The target is an ACT domain-containing protein from Colwelliaceae.

Target sequence: MALTLKRLNESFTIHRLSKERDIPDQVFTAPIYFIAKTFNEVSIVLPENIKINSDAIETNWQALEVVGPLDFSLTGILSRIATLLANESISIFAISTFDTDYILVKKEAISAAIETLKLNDYNVIE

Starting binder, a nanobody (VHH), numbered sequentially along the chain: QVQLQESGGGLVQAGGSLRLSCAASGSIFSLAMLGWYRQAPGKQRELVAVIVDGLTSYADSVKGRFTISRDNAKNTVYLQMDSLRPEDTAVYYCNAVPRENRRINYWGQGTQVTVSS

In silico complex, binder last:
Amino acid sequence: MALTLKRLNESFTIHRLSKERDIPDQVFTAPIYFIAKTFNEVSIVLPENIKINSDAIETNWQALEVVGPLDFSLTGILSRIATLLANESISIFAISTFDTDYILVKKEAISAAIETLKLNDYNVIE
Amino acid sequence: QVQLQESGGGLVQAGGSLRLSCAASGSIFSLAMLGWYRQAPGKQRELVAVIVDGLTSYADSVKGRFTISRDNAKNTVYLQMDSLRPEDTAVYYCNAVPRENRRINYWGQGTQVTVSS
Repeated sequence: MALTLKRLNESFTIHRLSKERDIPDQVFTAPIYFIAKTFNEVSIVLPENIKINSDAIETNWQALEVVGPLDFSLTGILSRIATLLANESISIFAISTFDTDYILVKKEAISAAIETLKLNDYNVIE
Repeated sequence: QVQLQESGGGLVQAGGSLRLSCAASGSIFSLAMLGWYRQAPGKQRELVAVIVDGLTSYADSVKGRFTISRDNAKNTVYLQMDSLRPEDTAVYYCNAVPRENRRINYWGQGTQVTVSS
């Protein structure tokens, strides 16, 4: 049974901030963002049109959102997708939320990633 | 909690048409996906058509013949099936995925579609 993913319209940047920094207010204006604070740093994932000052930035990320259907007994969904893309030498940045998973890949790799997933029985909506 | 009830299945000759309906009850205002899947005897359940945020997607085997649509006022999703072929014979299932938790989903009980040659 095919799992459906959706390519998001936005391109994303991934920022590193020091763990002591306040989150810039512009972050909260975005329709989608991810913030992770660890013992060592703050990471922020943002649509590229939201500009902030940060210690480091990785640009040109595209996102695939896992839509479903997901059975409550399913495990390893992210692991299988990551393995398929790794076999094609496509690097990912993975984000899991309460609701679902997001798989980020570089813009130059998104078409190859989508084709790989479609060949392996995933449904991808662009 | 959402409950889904399919209807509109039946026996039809090849080349004919059927319209499946899936009525949803309960709170379905925030759905990430609505869709139709099918399962032929001895085969795995396969995607037929889905709606995600107003965008439609179809299995290659049904493109140009099947149309998925939604009536929000009636909380109903439809599958219009034209130019039916014997290989379309299957139990057709409606599926709904909530926006607030994509890790759960709801299935109908299924409706049989049989296409005779």

All structures and outcomes described here are computed predictions rather than experimental measurements.

The first candidate, V52T, is predicted to engage the target less strongly than the starting binder, which remains the running best. In CDR2, binder V52 packs against target V67 and I125, both on strands, whereas threonine only grazes them. The two side chains are similar in size, so the likely cause is the exchange of a methyl for a hydroxyl against a nonpolar surface.

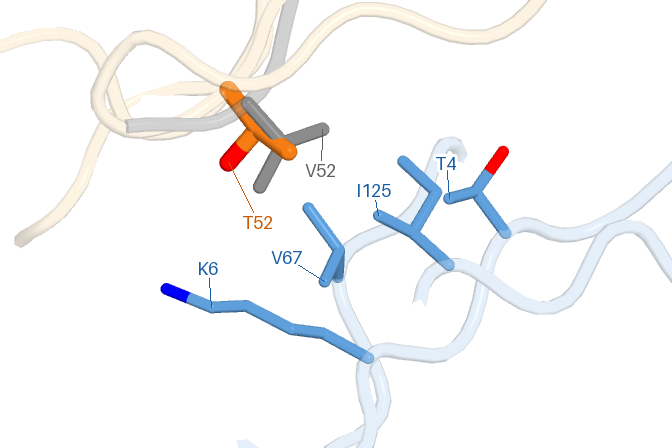
V52T near target T4, K6, V67 and I125, with the old side chain in gray, the new one in orange and target residues in blue. These views use one predicted model apiece and draw its polar contacts as dashes; the text goes by what most predictions agree on, which may be fewer bonds.

What M33V does to predicted binding, relative to the running best, is reduce it. Binder M33, in CDR1, spans target T4 and V67, but the shorter valine reaches only V67. Binder R102 also stops packing on target D99 and T100, although binder R103 gains a backbone hydrogen bond with that aspartate. Methionine's reach appears useful, and it is retained.

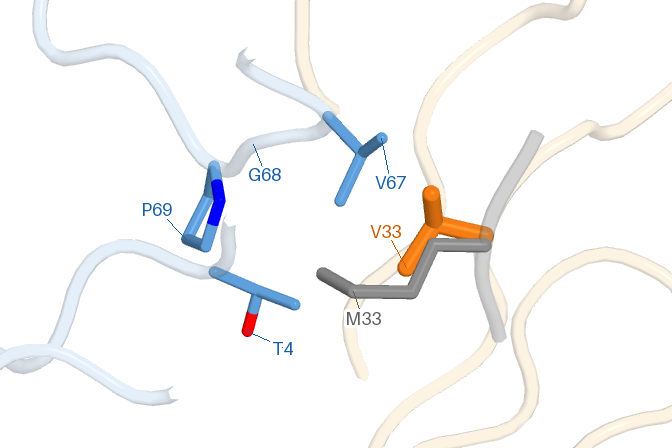
M33V near target T4, V67, G68 and P69.

In the L55R/S57D/N101S/R102Y variant, the modelled interaction with the target is greatly weakened. In CDR2, R55 still rests on target I125 and adds a hydrogen bond to the target E126 backbone. D57, however, loses the serine's hydrogen bond to target N123, and binder V52 loses contact with target V67. In CDR3, position 101 stays peripheral, while Y102 trades a salt bridge to target E65 and a backbone hydrogen bond with target D99 for packing on target E65 and V67. Disruption around CDR2 is a plausible cause, but no substitution is isolated and none is kept.

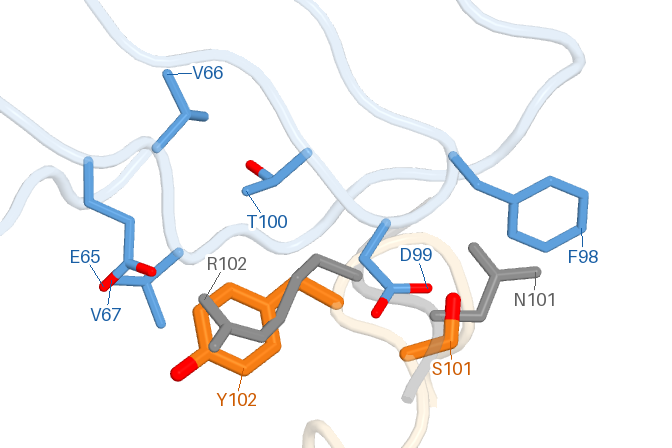
R102Y and N101S near target E65, V67, D99 and T100.

R102I/R103K/I104L/N105R is expected to weaken the complex with the target severely, and is discarded. No reliable binding mode emerges, so only the original CDR3 contacts can be described. Binder R102 pairs with target E65. Binder R103 hydrogen-bonds to the backbone of target T97, F98 and T100 and forms a salt bridge with target D101. Binder I104 only brushes target L70, whose backbone hydrogen-bonds to binder N105. Changing this whole stretch may disturb too many polar contacts at once.

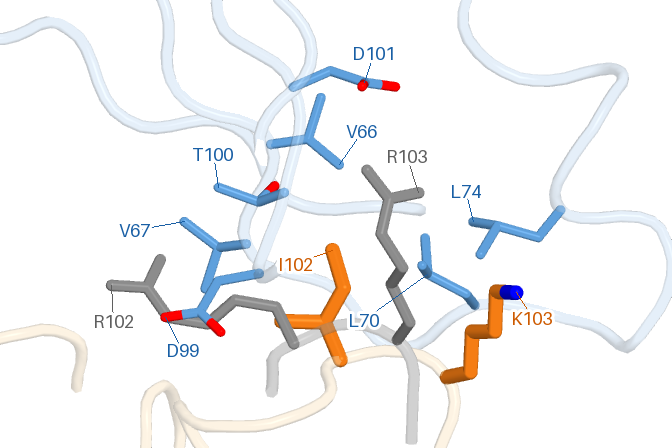
R102I and R103K near target V67, L70, D99, T100 and D101.

The L55I variant is predicted to engage the target about as strongly as the running best, which stays unchanged. Both isomers pack on target I125, suggesting that this CDR2 site accepts either branching pattern in a medium-sized aliphatic side chain. Binder R102 loses its packing on target D99 at no evident cost.

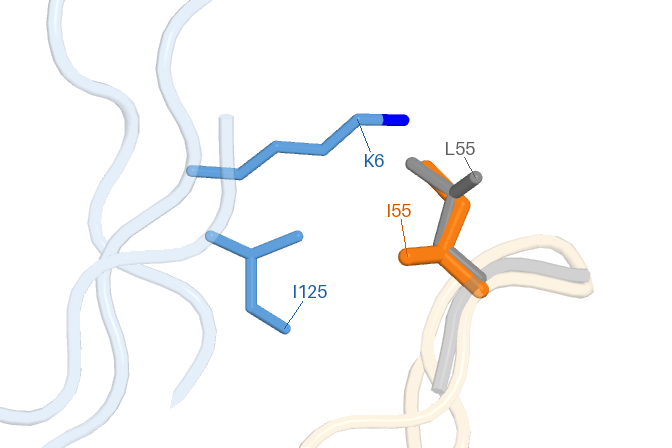
L55I near target K6 and I125.

The predicted effect of S57A is to reduce binding, so serine is retained. Alanine preserves this CDR2 position's packing on target I125 but lacks the hydroxyl that hydrogen-bonds to target N123. With no other contact changing, that bond is the most likely source of the difference.

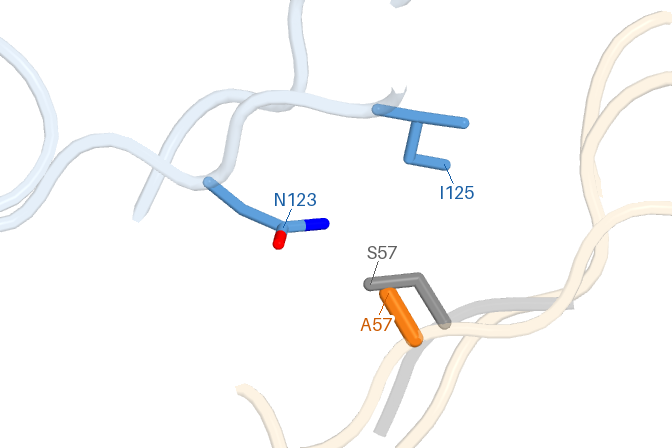
S57A near target N123 and I125.

In the A32L variant, the computed interaction is essentially preserved. The larger CDR1 side chain turns a glancing contact with target V67 into proper packing, and binder N101 gains a backbone hydrogen bond to target D99. Meanwhile, binder R102 stops packing on target D99 and T100. Gains and losses may cancel, and the substitution is not adopted.

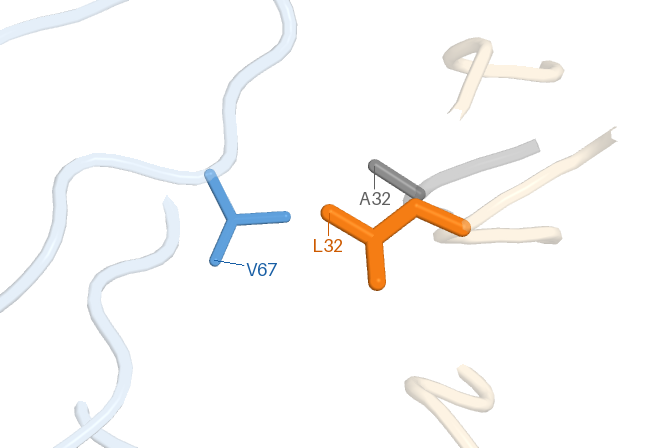
A32L near target V67.

V52A/N95L/V97L/N101G is expected to leave the complex much weaker, and the running best stands. The variant cannot be placed on the target with confidence. Alanine shortens the binder side chain that covers target V67 and I125, while the leucines replace CDR3 residues already fitted against target P69. Glycine may loosen the loop at a position with little direct contact. A cavity, crowding or added flexibility could each contribute.

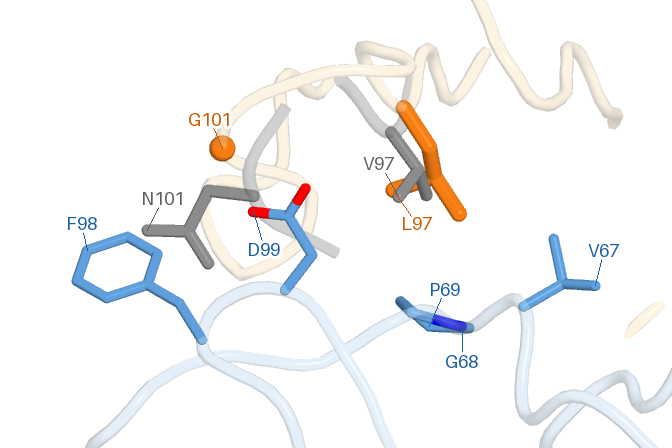
V97L and N101G near target V67, P69, F98 and D99.

The L55W variant is predicted to bind less strongly than the running best and is set aside. Tryptophan packs on target I125 as leucine does, and binder R102 loses its packing on target D99. The neutral L55I shows the same pattern, so the contacts do not explain this result. The bulky indole may simply fit less well.

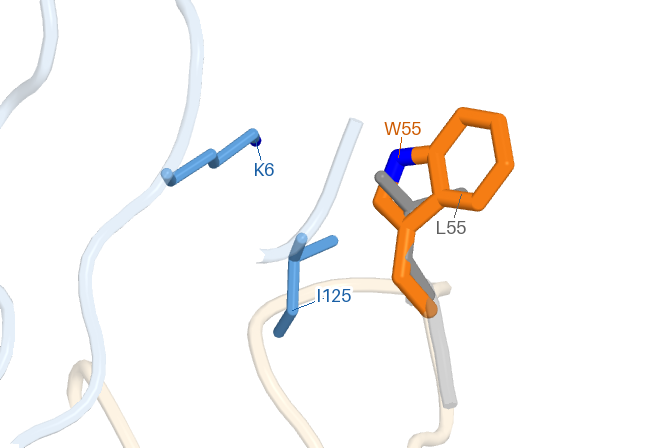
L55W near target K6 and I125.

What M33Q/D53E/L55M/R102N does to modelled binding is reduce it sharply, and none of these substitutions is kept. Binder Q33 hydrogen-bonds to target T4 but gives up methionine's packing on T4 and V67. Binder E53 keeps the salt bridge to target K6, and M55 stays on target I125. Binder N102 replaces the salt bridge with hydrogen bonds to target E65 and the V66 backbone, while binder R103 loses its packing on target L70. The new polar contacts may not repay the lost nonpolar ones, though the individual effects are unresolved.

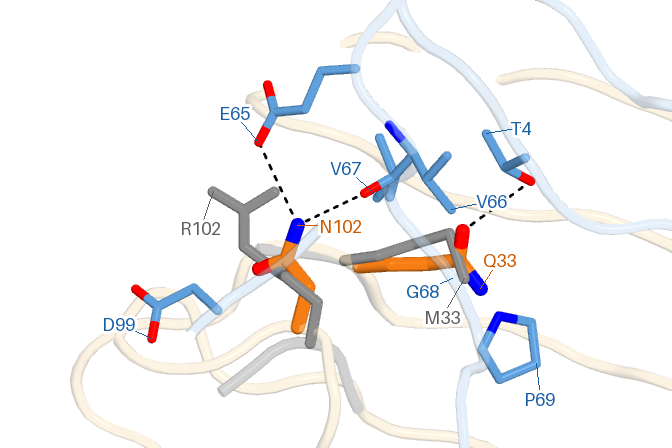
R102N and M33Q near target T4, E65, V66, V67 and D99.

In the R102Y variant, the predicted interaction is strengthened, and this candidate becomes the running best. Tyrosine gives up the salt bridge to target E65 but packs across target E65, V67 and T100, keeping the backbone hydrogen bond with target D99. Binder R103 gains a backbone hydrogen bond with the same aspartate. Covering this surface appears to make up for the lost charge pair. The earlier setback with L55R/S57D/N101S/R102Y therefore probably stems from the other substitutions or from their combination with tyrosine.

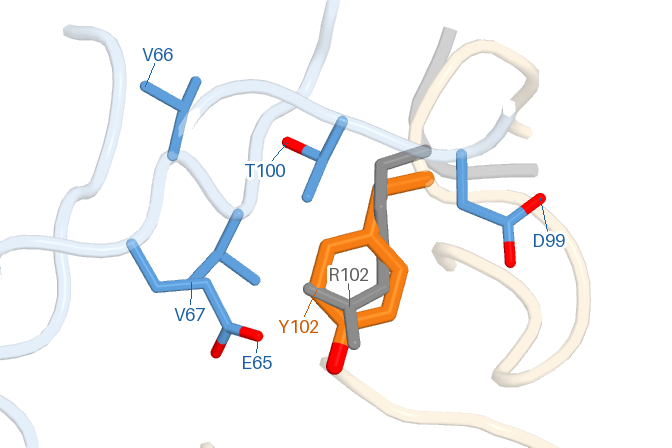
R102Y near target E65, V67, D99 and T100.

L31F/T56I/Y102K/N105S is expected to strengthen the complex further, and all four substitutions are carried forward. Binder K102 keeps the tyrosine's packing and backbone hydrogen bond while restoring a salt bridge to target E65, as lysine's long stem and charged tip allow. Binder S105, like asparagine, packs on target P69 and hydrogen-bonds to the L70 backbone. Binder M33 now also reaches target P69. Positions 31 in CDR1 and 56 in CDR2 make no stable contact before or after. The gain cannot be assigned to any one substitution.

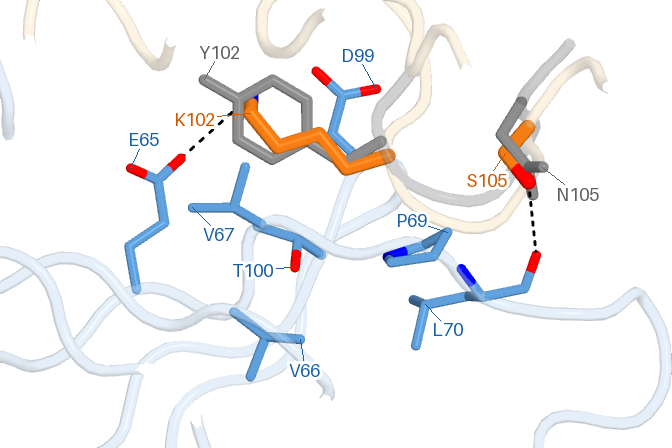
Y102K and N105S near target E65, V67, P69, L70 and D99.

The I104V variant is predicted to engage the target about as strongly as the running best and is not adopted. Binder I104 makes only marginal contact with target L70, and valine makes no persistent contact at all. This CDR3 side chain seems to contribute little directly.

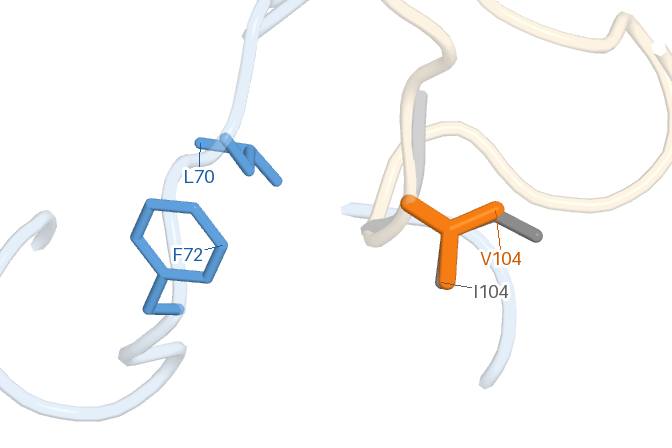
I104V near target L70 and F72.

The computed effect of M33I/N95V/E100H/N101D is to reduce binding, so the running best is unchanged. Binder I33 retains target V67 and G68 but loses T4 and P69, recalling the shorter reach of valine. Binder V95 still packs on target P69, and H100 remains peripheral. Binder D101 gives up asparagine's packing on target F98 and brings a negative charge close to target D99. Lost packing and repulsion plausibly outweigh the new contacts of binder Y37 with the target A2 backbone and of binder V52 with target T4.

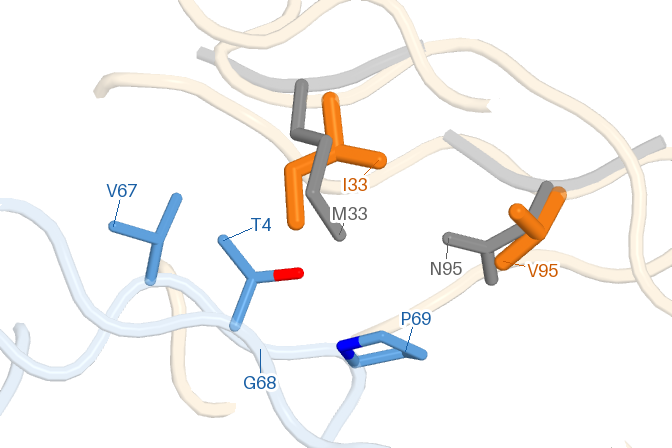
M33I and N95V near target T4, V67, G68 and P69.

In the V52F/E100F/K102L/R103N variant, the predicted interaction is greatly weakened, and the candidate is discarded. Its position on the target is uncertain, so any explanation is tentative. Phenylalanine may crowd the site that binder V52 fills against target V67 and I125, whereas binder position 100 has little contact to lose. K102L and R103N remove the positive charges facing target E65 and D101, and asparagine may be too short to reach the target T97 and F98 backbone.

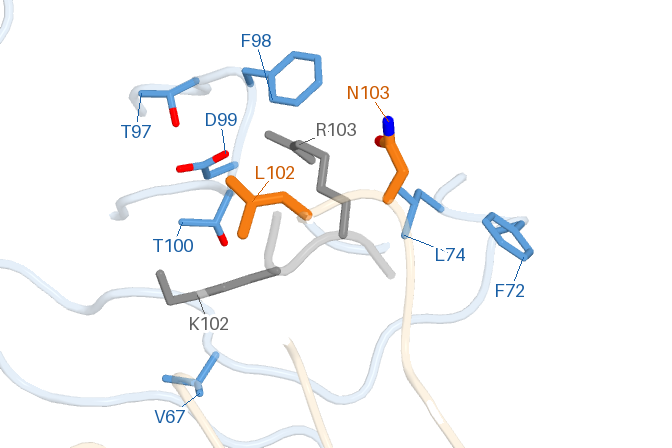
R103N and K102L near target V67, L74, T97, F98, D99 and T100, with the variant laid onto the earlier design's pose.

S57L/E100F/N101Y/R103K is expected to weaken the complex markedly and is not carried forward. Binder L57 packs on target N123 and I125 but, like alanine, loses the hydrogen bond. Binder F100 and Y101 only skim target D99, and the packing on target F98 disappears. Binder K103 shifts toward target D71 and F72, abandoning arginine's bonds to the target loop from T97 to D101. Binder K102 loses its backbone hydrogen bond with target D99, and S105 leaves target P69. CDR3 appears to sit differently, although the responsible substitution is unknown.

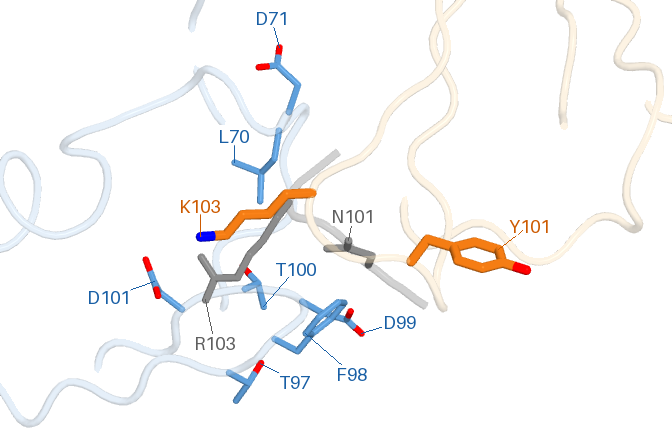
R103K and N101Y near target L70, D71, T97, F98, D99 and D101.

The K102Y variant is predicted to bind about as strongly as the running best, so lysine stays. Tyrosine keeps the packing on target E65, V67 and T100 and the backbone hydrogen bond with target D99, losing only the salt bridge. That charge pair thus seems dispensable. The earlier gain from L31F/T56I/Y102K/N105S probably owes more to its other substitutions than to lysine.

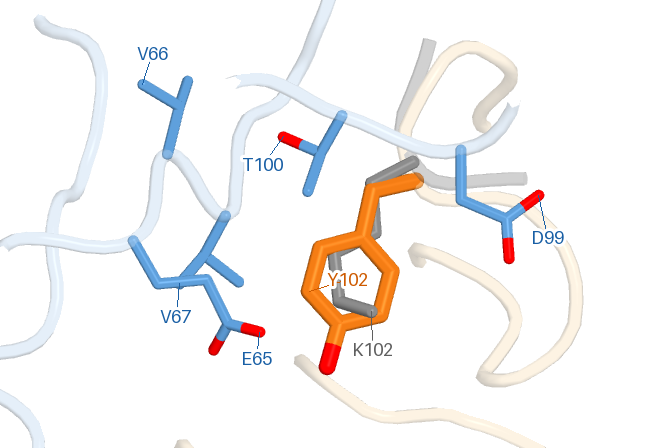
K102Y near target E65, V67, D99 and T100.

What I28L/P98D/R103K/S105N does to predicted binding is improve it, making this candidate the running best. Here binder K103 keeps arginine's packing on target L70 and L74 and its hydrogen bonds to the T97 and F98 backbone, while losing contact with target D99, T100 and D101. Binder K102 engages target D99 more closely, and the restored N105 makes the same contacts as serine. Binder L28 and D98 make no lasting contact, although replacing proline could alter the shape of CDR3. The contacts do not clearly explain the gain, but R103K, present in two much weaker candidates, is evidently tolerated in this setting.

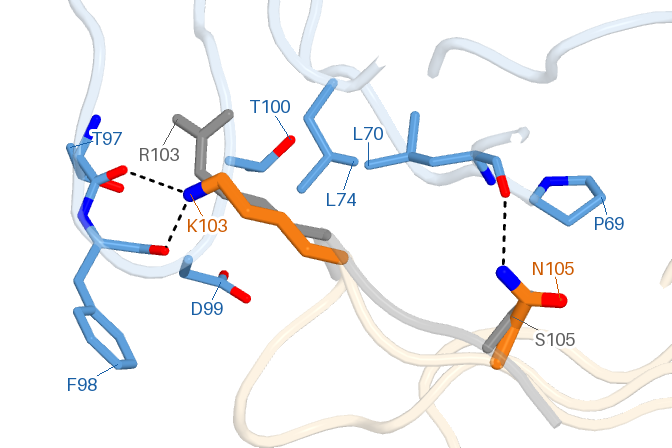
R103K and S105N near target P69, L70, L74, T97 and F98.

This candidate is the best overall, with a confidently modelled interface and predicted binding far stronger than that of the starting binder. Its net substitutions are I28L/L31F/T56I/P98D/R102K/R103K.

Final binder sequence: QVQLQESGGGLVQAGGSLRLSCAASGSLFSFAMLGWYRQAPGKQRELVAVIVDGLISYADSVKGRFTISRDNAKNTVYLQMDSLRPEDTAVYYCNAVDRENKKINYWGQGTQVTVSS

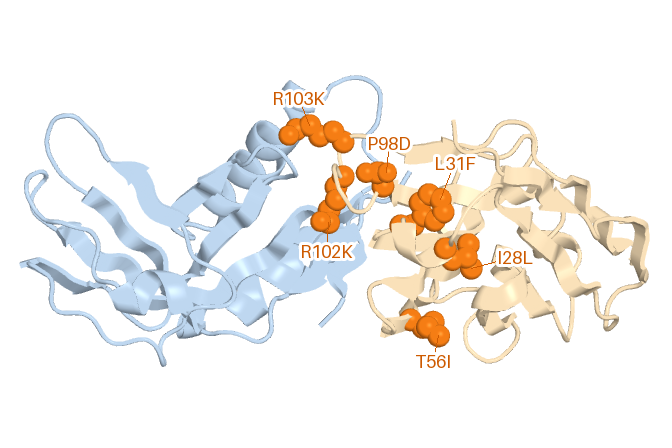
The whole final complex, with the target in pale blue, the binder in pale orange and side chains that differ from the start as orange spheres.

Against the target strands bearing T4, V67 and I125, the predictions favor well-fitted nonpolar side chains: a long methionine at binder position 33, valine at 52, and leucine or isoleucine at 55. Beside these, binder S57 supplies a hydroxyl for target N123, and binder D53 pairs with target K6. Binder N95, V97 and N105 surround target P69, with asparagine or serine at 105 able to bond to the target L70 backbone. Framework residues Y37, R45, L47 and W107 cover the target's N-terminus, P69 and N123, but are not tested by substitution.

In CDR3, the predictions favor tyrosine or lysine at binder position 102, packing on target V67 and T100 while the backbone pairs with target D99. At binder position 103, they favor a long basic side chain that lies against target L70 and L74 and reaches the T97 and F98 backbone, with lysine's success depending on context. They disfavor shortening binder M33, making position 52 polar, placing tryptophan at 55 and removing the hydroxyl at 57. Less certainly, because the evidence comes from combined substitutions, they also disfavor an acid at binder position 101 beside target D99 and changes that pull CDR3 away from that target loop.